# Side-chain swaps in an antibody against a Hymenobacter SusG-like domain

The most distinctive residue of the site was a tyrosine on a beta strand, offering both a ring to pack against and a hydroxyl for hydrogen bonding. It belonged to the target, an alpha-amylase SusG-like C-terminal domain-containing protein from Hymenobacter, of which the sequence here may be a single domain. The binder was an antibody Fv. All structures and binding effects below were predicted by a model, and experiments might show something different.

Target: MHKLLLAEKRAYKQLLGARVGSAALRVGTPTAYSTANVCAFTKTAGSEQAFVVANVRNSTQAYPLPATLANTTWTYALTGGSFTLGTTLALPAYGYLVLKK

Starting design: VH: DVQLQESGPSLVKPSQTLSLTCSVTGDSVKRNHWSWIRKFPGNRLEYMGYVLSENFKFYNPSLKSRISITRDTSKNQYYLDLNSVTTEDTATYYCANNDLDYWGQGTLVTVSA VL: DIVLTQSPATLSVTPGNSVSLSCRASQSVSNFLHWYQQKSHESPRLLIKYASTLESGIPSRFRGRGRGTRFRLSINSVETEDFGMYFCQQRQNQIHTFGGGTKLEIK

Predicted starting complex, target first:
């Protein structure tokens, strides 16, 4: 298995687990925010929202956040800790976040 | 309440690796990202970086490839390794939580021949 | 990097008087500006988060204000326990930078 494929399997498992606790991830309406190097989208169901962002490159990427997401506070979908999005987000090689609010 | 406690050597020789441990109680290391900060003589603070998981870490570019931050979720600990130290790495080192509202007491590490 | 410039470097005050400390950012940090106190031989203590929100357990004589590039920390009627270093910190991005500090000392 190549490094990319292993990272994708780990991300998929985390996303499946997050869907149990998030109606937005299960049934929410998607909005895409992807760039050439970063897969990013929100899903919204009522007052619930999820944000998924993943670096698909093997080098660190600085992701400029869309205005609607900049300067907002989220929680890690699986673990519950807080994470505040600034105006840019440094993502390590193949790094990803699954956030909810 | 979350408590953090730094441990490790207080004296490191130039060119060696500075290695510190942060022991966390009152929260799980796997729940969040966890930070290292250092304070130089003369009261200058530098944010060094954090570990969220094995696949998600952030390092201050000022430290280039010298820094490594890792964790052991079974021990509820996380670690700082700073390679190839010089006397300019002499500082008090702090571990802290994601919101930087809980800090360890700090540990002075002196880099000297 | 976002540079935070604190002034004055040292501030001498008689207990009971009020003071104001300045922090200026090289570019906008919105309200992602925090204030810390550090007394001798102690770790930094968060006082104010998000420019103006008082951290739980911090006395109401501390007040933060500002947005963008200009921020101030005010201490109304300084008490002897307030002497020490004060640092501003920005968290607009993941490279969290600190100001050089203001030393508050007894006059």
């Amino acid at each position: 298995m190549h490094k990319l494929l292993l990272a994708e399997k780990r991300a998929y498992k985390q996303l499946l687990g997050a869907r149990v606790g998030s109606a937005a991830l299960r049934v929410g309406t998607p909005t895409a925010y992807s760039t050439a190097n970063v897969c990013a989208f929100t899903k919204t169901a009522g007052s619930e929202q999820a944000f998924v962002v993943a670096n698909v490159r093997n080098s660190t990427q600085a992701y400029p956040l869309p205005a609607t997401l900049a300067n907002t506070t989220w929680t890690y979908a699986l673990t519950g800790g807080s994470f505040t999005l600034g105006t840019t987000l440094a993502l390590p090689a193949y790094g990803y976040l699954v956030l909810k609010k | 309440d979350v408590q953090l406690q730094e441990s490790g050597p207080s004296l490191v020789k130039p060119s060696q690796t500075l290695s510190l441990t942060c022991s966390v109680t009152g929260d799980s290391v796997k729940r969040n990202h966890w930070s290292w900060i250092r304070k130089f003589p003369g009261n200058r603070l530098e944010y060094m970086g954090y570990v969220l998981s094995e696949n998600f870490k952030f390092y201050n570019p000022s430290l280039k490839s010298r820094i490594s931050i890792t964790r052991d979720t079974s021990k509820n600990q996380y670690y700082l390794d700073l390679n190839s130290v010089t006397t300019e790495d002499t500082a008090t080192y702090y571990c802290a939580n994601n919101d930087l509202d809980y800090w360890g007491q700090g540990t002075l590490v002196t880099v000297s021949a | 990097d976002i540079v935070l410039t604190q002034s004055p470097a040292t501030l001498s005050v008689t207990p009971g008087n009020s003071v104001s400390l300045s922090c200026r950012a090289s570019q906008s940090v919105s309200n992602f500006l925090h204030w810390y106190q550090q007394k001798s031989h102690e770790s930094p203590r968060l006082l104010i988060k998000y420019a103006s929100t008082l951290e739980s357990g911090i006395p109401s004589r501390f007040r933060g204000r500002g947005r963008g590039t200009r921020f101030r920390l005010s201490i109304n009627s300084v008490e002897t326990e307030d002497f020490g270093m004060y640092f501003c910190q920005q968290r607009q991005n993941q490279i969290h930078t600190f100001g050089g500090g203001t030393k508050l000392e007894i006059k």

Numbering ran sequentially along each chain, without a standard antibody scheme. Binder residues are labelled heavy-chain or light-chain, and the rest are the target's. The heavy chain began against target Y76, the stretch from T79 to F83, and a largely hydrophobic patch between A90 and L97. The light chain met target N71, T84, T87 and A90. Each mutant was built on the running best, initially the starting design, and compared with it.

## Light-chain Q92V

Light-chain Q92, in CDR-L3, packed against target T87 and shared a backbone-to-backbone hydrogen bond with it. With valine there, the modelled interaction was about as strong as before, and the swap was not kept.

The backbone bond survived, while the packing on T87 disappeared, as did that of light-chain Q94 on target A90. The glutamine side chain apparently added little, since a main-chain bond does not require it.

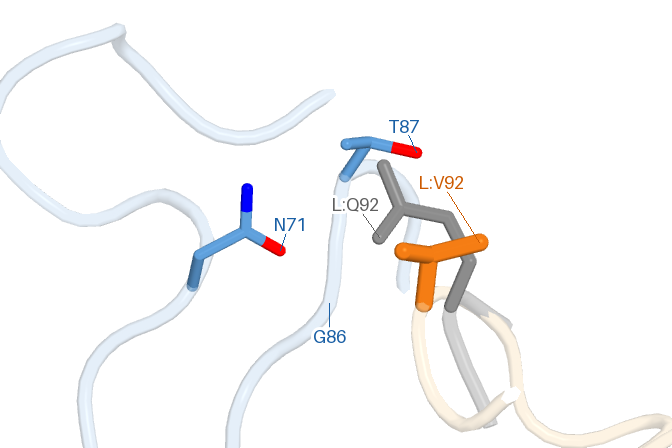
Light-chain Q92V beside target N71, G86 and T87, with the old side chain gray, the new one orange and the target's residues blue. These views use one predicted model apiece and draw its polar contacts as dashes; the discussion ignores those that don't recur across predictions.

## Heavy-chain N98Q with light-chain F32W/Q94R

Heavy-chain N98, in CDR-H3, hydrogen-bonded to both the backbone and side chain of target S82. Light-chain F32, in CDR-L1, rested on target N71 and T84, and light-chain Q94, in CDR-L3, lay against A90 and bonded to its backbone. The three swaps made the modelled interaction much weaker, and they were dropped.

The antibody could no longer be placed reliably on the target. Every replacement was larger than the original, so crowding was plausible, but no single swap could be blamed.

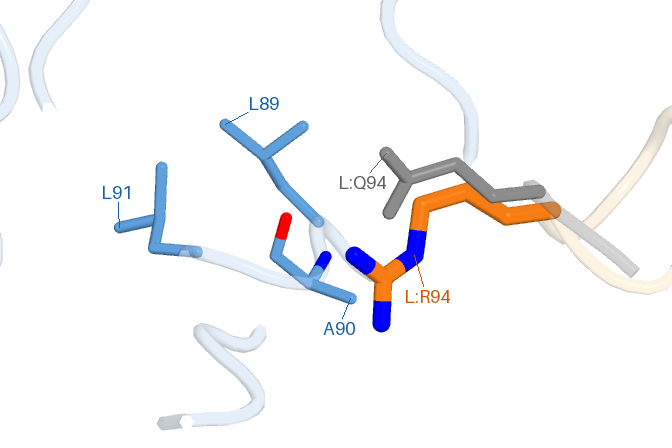
Light-chain Q94R near target L89, A90 and L91, with the mutant laid onto the earlier design's pose.

## Heavy-chain N98R with light-chain Q92K/Q94N

These swaps replaced the amides that met target S82, T87 and A90, respectively. Again the modelled interaction weakened sharply, leaving the starting design in place.

No trustworthy pose emerged. Long, positively charged side chains may have suited these uncharged target residues poorly, and the shorter light-chain N94 may have fallen short of the A90 backbone.

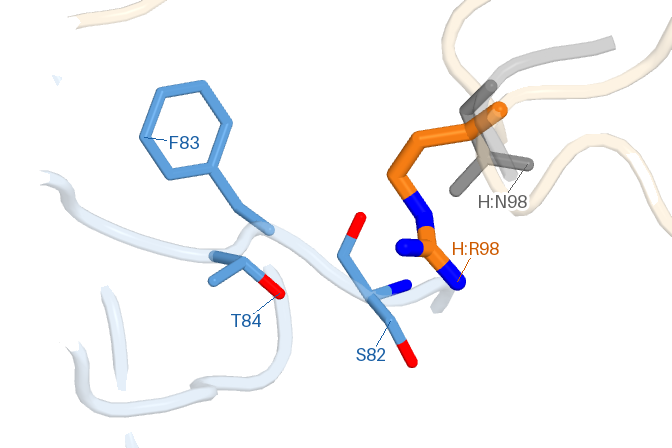
Heavy-chain N98R with target S82, F83 and T84.

## Heavy-chain H33N

In CDR-H1, heavy-chain H33 formed a hydrogen bond with target Y76 and leaned on F83. Asparagine left the modelled interaction essentially unchanged and was not adopted.

It preserved the bond to Y76 but gave up the packing on F83. Heavy-chain N32 also lost its bond to the target S82 backbone, and light-chain Q92 let go of T87. An amide can mimic a histidine ring nitrogen, which suggested that the polar link mattered more than the ring.

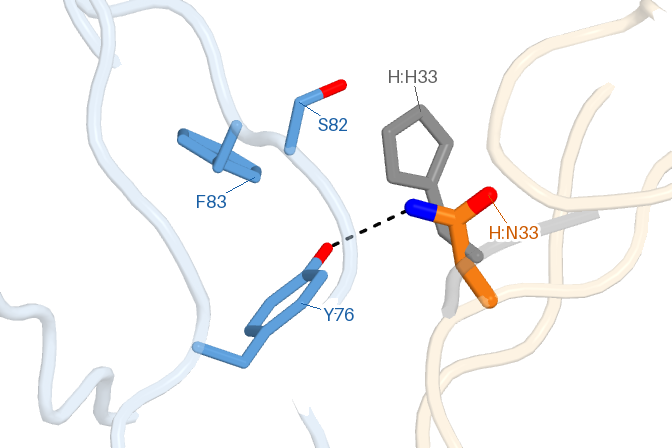
Heavy-chain H33N among target Y76, S82 and F83.

## Heavy-chain H33M

The same histidine, with its contacts to target Y76 and F83, was next exchanged for methionine. The modelled interaction became far weaker, and the mutant was set aside.

Its binding position was too uncertain to read contacts from. Methionine is a poor hydrogen-bond partner, so the contrast with asparagine pointed to a need for a compact polar group facing the Y76 hydroxyl.

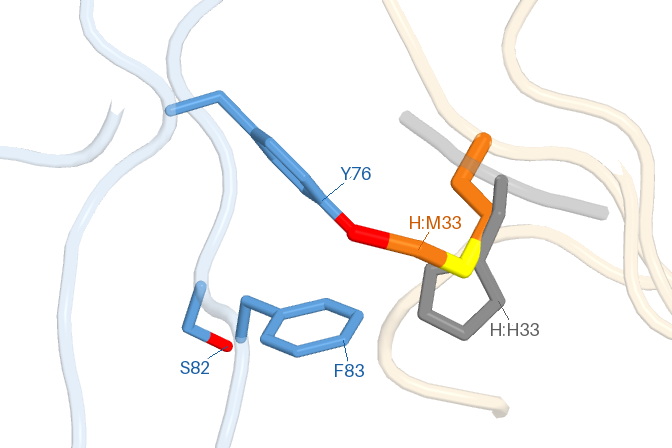
Heavy-chain H33M among target Y76, S82 and F83.

## Heavy-chain Y50W with light-chain F32L/Y50H

Heavy-chain Y50, in CDR-H2, only grazed target F83. Light-chain F32 covered target N71 and T84, and light-chain Y50, in CDR-L2, hydrogen-bonded to T84. Together the swaps made no appreciable difference to the modelled interaction, and none went forward.

Heavy-chain W50 now packed on target F83, and heavy-chain F58 reached L91 and P92. Light-chain L32 touched target N71 and G86, whereas light-chain H50 found no lasting partner. New hydrophobic packing may have offset the losses at T84.

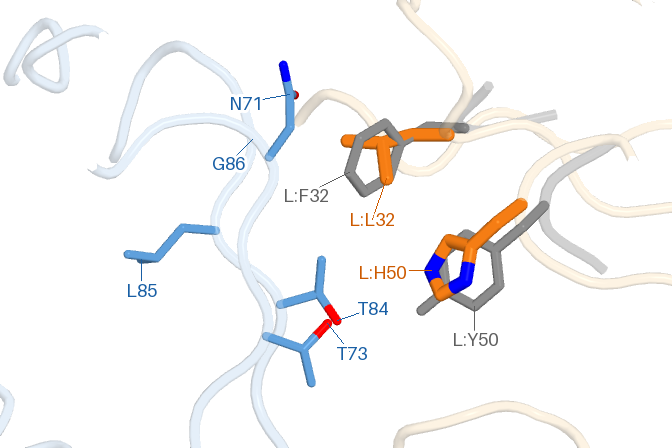
Light-chain F32L/Y50H with target N71, T73, T84, L85 and G86.

## Heavy-chain L52V

Heavy-chain L52, in CDR-H2, lay against target Y76. Shortening it to valine made the modelled interaction stronger, and this mutant became the running best.

Valine still packed on Y76, and the contact changes appeared in neighboring CDR-H1. Heavy-chain R31 gained packing on target T79, while heavy-chain N32 gained packing on Y76 and took over a main-chain bond to T79 from R31. Heavy-chain N32 lost its bond to the S82 backbone, and heavy-chain H33 came off F83. The smaller side chain perhaps let that loop settle differently, though this mix of gains and losses did not clearly explain the result.

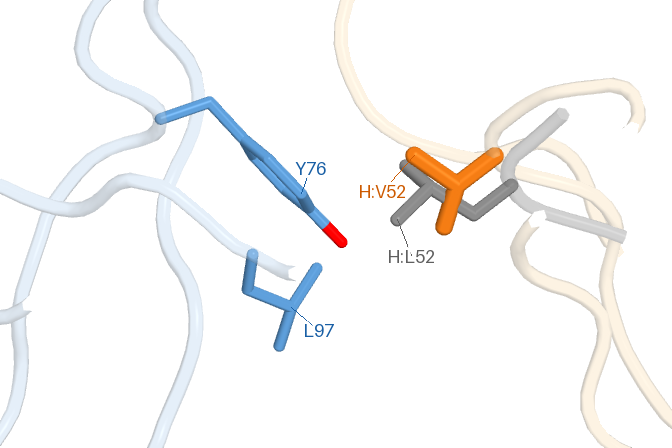
Heavy-chain L52V next to target Y76 and L97.

## Heavy-chain R31Y/N32F/F56L

Heavy-chain R31 now packed on target T79 and bonded to its backbone. Heavy-chain N32 touched Y76 and G81, with a main-chain bond to T79. Heavy-chain F56, in CDR-H2, spread across target L91, P92, G95, Y96 and L97. A large drop in the modelled interaction followed the swaps, which were discarded.

No dependable pose remained. Aromatic rings may have crowded the T79 region, and leucine may have covered the hydrophobic patch less well, but these effects could not be separated.

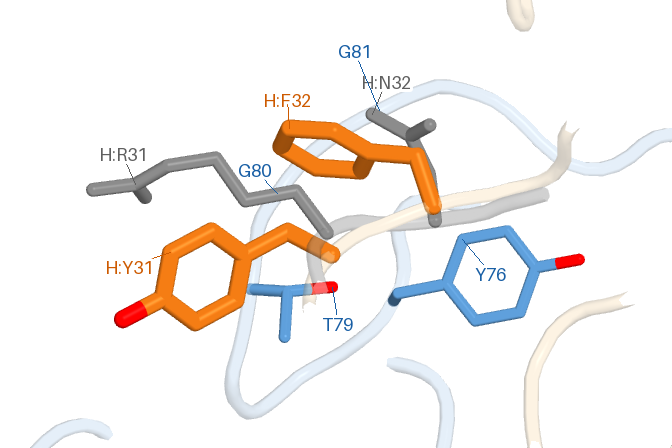
Heavy-chain R31Y/N32F near target Y76, T79, G80 and G81, with the mutant laid onto the earlier design's pose.

## Light-chain F32V

This swap removed the ring that lay over target N71 and T84. The modelled interaction was much weaker with valine, so phenylalanine stayed.

Valine hardly reached either residue. Light-chain Y50 gained hydrogen bonds to target T73 and T84, and light-chain Q92 packed on T87, without making up the loss. The position seemed to need enough reach to lie across the target surface.

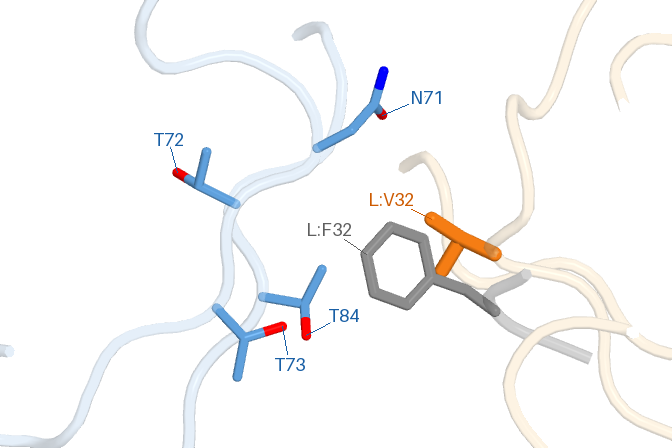
Light-chain F32V facing target N71, T72, T73 and T84.

## Light-chain F32T

Threonine, shaped like valine but bearing a hydroxyl, replaced the same ring over target N71 and T84. It too weakened the modelled interaction greatly and was not retained.

It held no consistent contact with the target, although heavy-chain Y50 picked up packing on F83. Polar target residues evidently did not guarantee a fit for a polar partner, and the side chain was probably just too short.

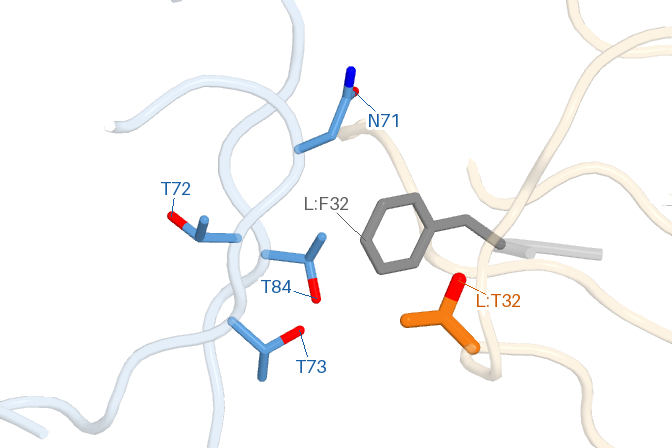
Light-chain F32T facing target N71, T72, T73 and T84.

## Heavy-chain N98Q

In the running best, heavy-chain N98 bonded to the backbone of target S82. Lengthening it by a methylene left the modelled interaction far weaker, and asparagine was kept.

Glutamine bonded to the S82 side chain instead. Heavy-chain D99 lost its own bond to S82, and heavy-chain N32 lost its hold on Y76 and T79. New contacts arose farther away, from heavy-chain N55 to target Y96 and from heavy-chain F56 and light-chain Q94 to L89. The extra length likely shifted the antibody and upset a closely spaced polar network. It could also have contributed to the earlier loss with heavy-chain N98Q and light-chain F32W/Q94R.

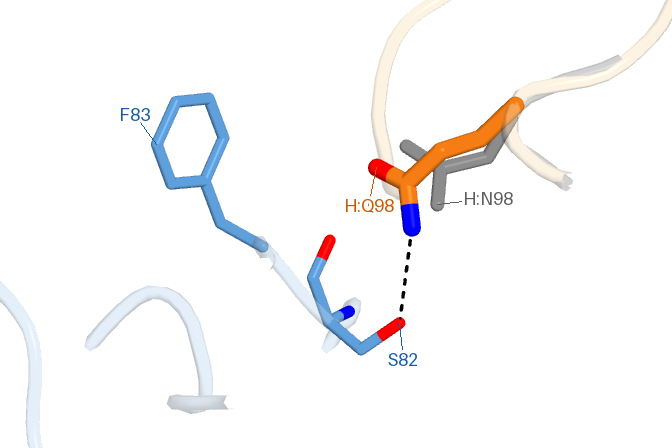
Heavy-chain N98Q at target S82 and F83, with the old binder laid onto the new pose.

## Heavy-chain R31Q/F58Y with light-chain F32L

Heavy-chain R31 held target T79, heavy-chain F58 in CDR-H2 rested on A90, and light-chain F32 lay over N71 and T84. With all three swapped, the modelled interaction weakened severely, and the running best stood.

The complex had no reliable arrangement to inspect. Light-chain F32L had been tolerated earlier, but alongside different swaps, so the cause here remained open.

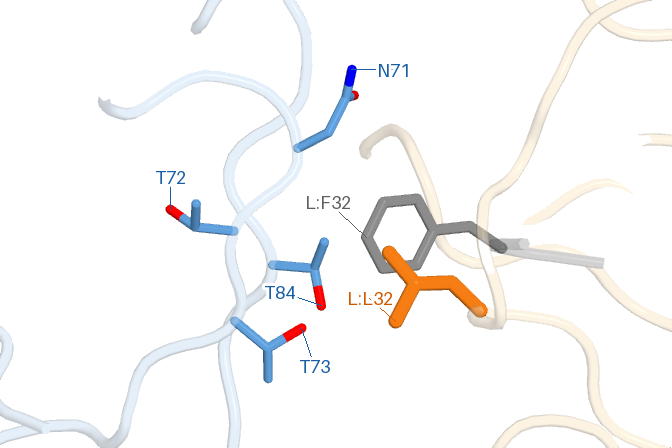
Light-chain F32L with target N71, T72, T73 and T84.

## Heavy-chain V52L/F58M with light-chain N31K

Heavy-chain V52 packed on target Y76 and heavy-chain F58 on A90, while light-chain N31, in CDR-L1, had no regular target partner. The modelled interaction grew stronger, and all three swaps entered the running best, undoing the earlier valine swap.

The restored heavy-chain L52 still met Y76, and heavy-chain M58 reached P92 as well as A90. Light-chain K31 made no stable contact, but its neighbor light-chain S30 now touched target N71. Heavy-chain N32 traded its main-chain bond for side-chain bonds to T79 and the G81 backbone. Flexible methionine may have followed the A90 and P92 surface better than a rigid ring, although no swap was isolated. Leucine's return suggested that the preference at heavy-chain position 52 depended on its surroundings.

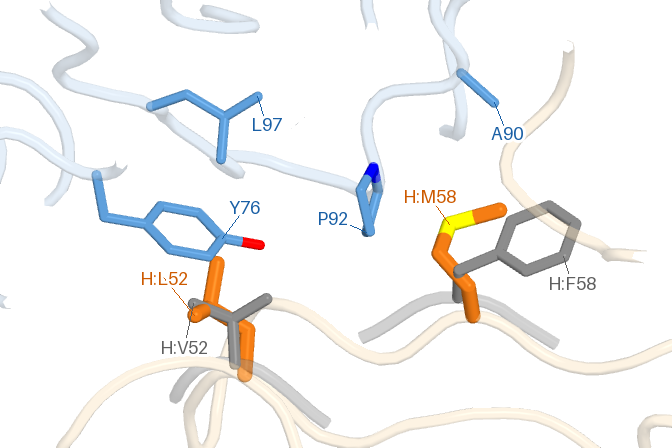
Heavy-chain V52L/F58M with target Y76, A90, P92 and L97.

## Heavy-chain L52A/N98F/D99W

Heavy-chain L52 lay on target Y76. In CDR-H3, heavy-chain N98 touched G81 and bonded to the S82 backbone, while heavy-chain D99 bonded to both the backbone and side chain of S82. The mutant's modelled interaction was far weaker, and it went no further.

It could not be positioned with any certainty. Large rings were unlikely to reproduce the short polar links to S82, and alanine probably offered Y76 less cover.

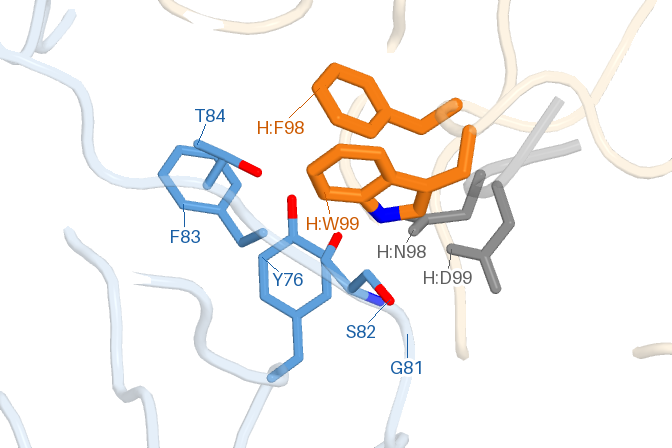
Heavy-chain N98F/D99W near target Y76, G81, S82, F83 and T84, with the mutant laid onto the earlier design's pose.

## Heavy-chain L52I/K57R with light-chain Y50F

These conservative swaps involved heavy-chain L52 on target Y76, heavy-chain K57 in CDR-H2, which just brushed P92, and light-chain Y50, by now packed on T73. They weakened the modelled interaction and were not carried forward.

Heavy-chain I52 kept the Y76 contact and heavy-chain R57 stayed marginal, while light-chain F50 only skimmed T73 and T84. Heavy-chain N32 came off Y76, though heavy-chain R31 regained its main-chain bond to T79. Looser packing at T73 and Y76 was a possible cause.

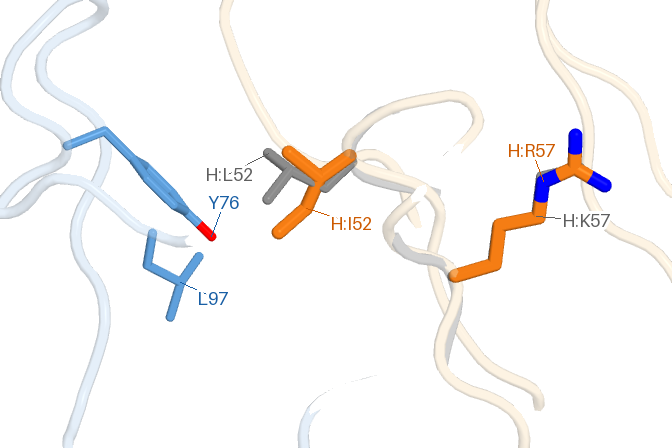
Heavy-chain L52I/K57R with target Y76 and L97.

## Light-chain F32W

Light-chain F32 now lay across target N71, T72 and T84. Enlarging it to tryptophan gave a weaker modelled interaction, so the running best was unchanged.

Tryptophan kept those contacts and added T73, and light-chain Q92 gained a backbone-to-backbone bond with target G86. The contacts therefore did not explain the decline, though the larger ring may have fitted with some strain.

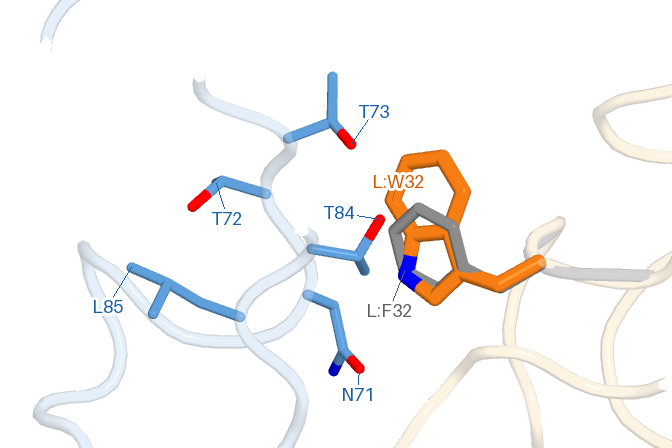
Light-chain F32W against target N71, T72, T73, T84 and L85.

## Heavy-chain N32I with light-chain F32P/Y50W

Heavy-chain N32 packed on target Y76 and T79 and bonded to T79 and the G81 backbone. Light-chain F32 covered N71, T72 and T84, and light-chain Y50 rested on T73. The modelled interaction came out weaker, and the swaps were left behind.

Heavy-chain I32 touched only G81, light-chain P32 only N71, and light-chain W50 moved to T84. Heavy-chain H33 shifted its packing from Y76 to F83, heavy-chain M58 lost P92, and heavy-chain R31 bonded to T79 through its main chain instead of its side chain. Light-chain S30 gained a bond to N71. Losing the amide's bonds and the phenylalanine's coverage may both have contributed.

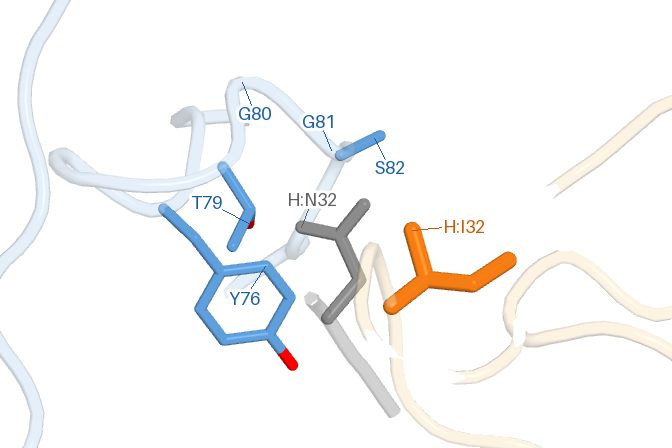
Heavy-chain N32I beside target Y76, T79, G80, G81 and S82.

## The overall best design

The best design was the heavy-chain V52L/F58M and light-chain N31K mutant: VH: DVQLQESGPSLVKPSQTLSLTCSVTGDSVKRNHWSWIRKFPGNRLEYMGYVLSENFKMYNPSLKSRISITRDTSKNQYYLDLNSVTTEDTATYYCANNDLDYWGQGTLVTVSA VL: DIVLTQSPATLSVTPGNSVSLSCRASQSVSKFLHWYQQKSHESPRLLIKYASTLESGIPSRFRGRGRGTRFRLSINSVETEDFGMYFCQQRQNQIHTFGGGTKLEIK

Because leucine had been restored, it differed from the start only by heavy-chain F58M and light-chain N31K. Its modelled interaction was much stronger than the starting design's, and its interface was predicted with confidence.

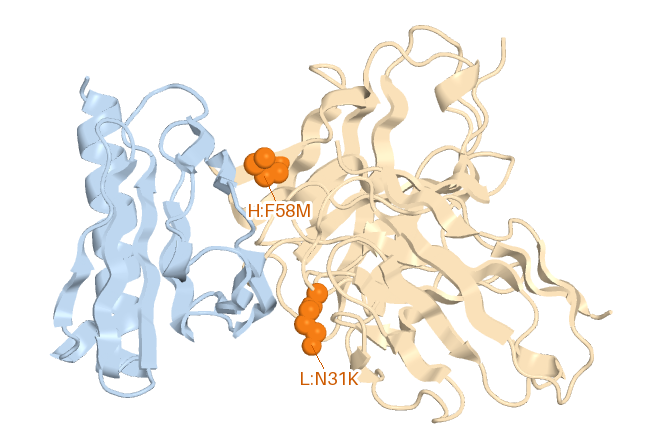
The whole final complex, with the target pale blue, the binder pale orange and the side chains that differ from the start as orange spheres.

## What the predictions favored for this target

From target Y76 to S82, the predictions favored polar side chains of the right length. Heavy-chain position 33 needed a hydrogen-bond partner for Y76, either histidine or asparagine, and position 98 preferred asparagine at the S82 backbone, where even glutamine fared badly. Heavy-chain R31, N32 and D99 completed the network to T79, G81 and S82, though they were only swapped in combinations.

Around this network, the favored designs supplied nonpolar cover: leucine or valine at heavy-chain position 52 on target Y76, heavy-chain F56 on the patch from L91 to L97, and heavy-chain M58 on A90 and P92. Light-chain position 32 did best with phenylalanine over N71, T72 and T84, flanked by light-chain Y50 on T73, while light-chain Q94 held the A90 backbone. Light-chain position 92 tolerated valine.

The predictions argued against methionine at heavy-chain position 33, longer or bulkier side chains facing target S82, and either short branched residues or tryptophan at light-chain position 32. Added contacts alone did not ensure a stronger modelled interaction.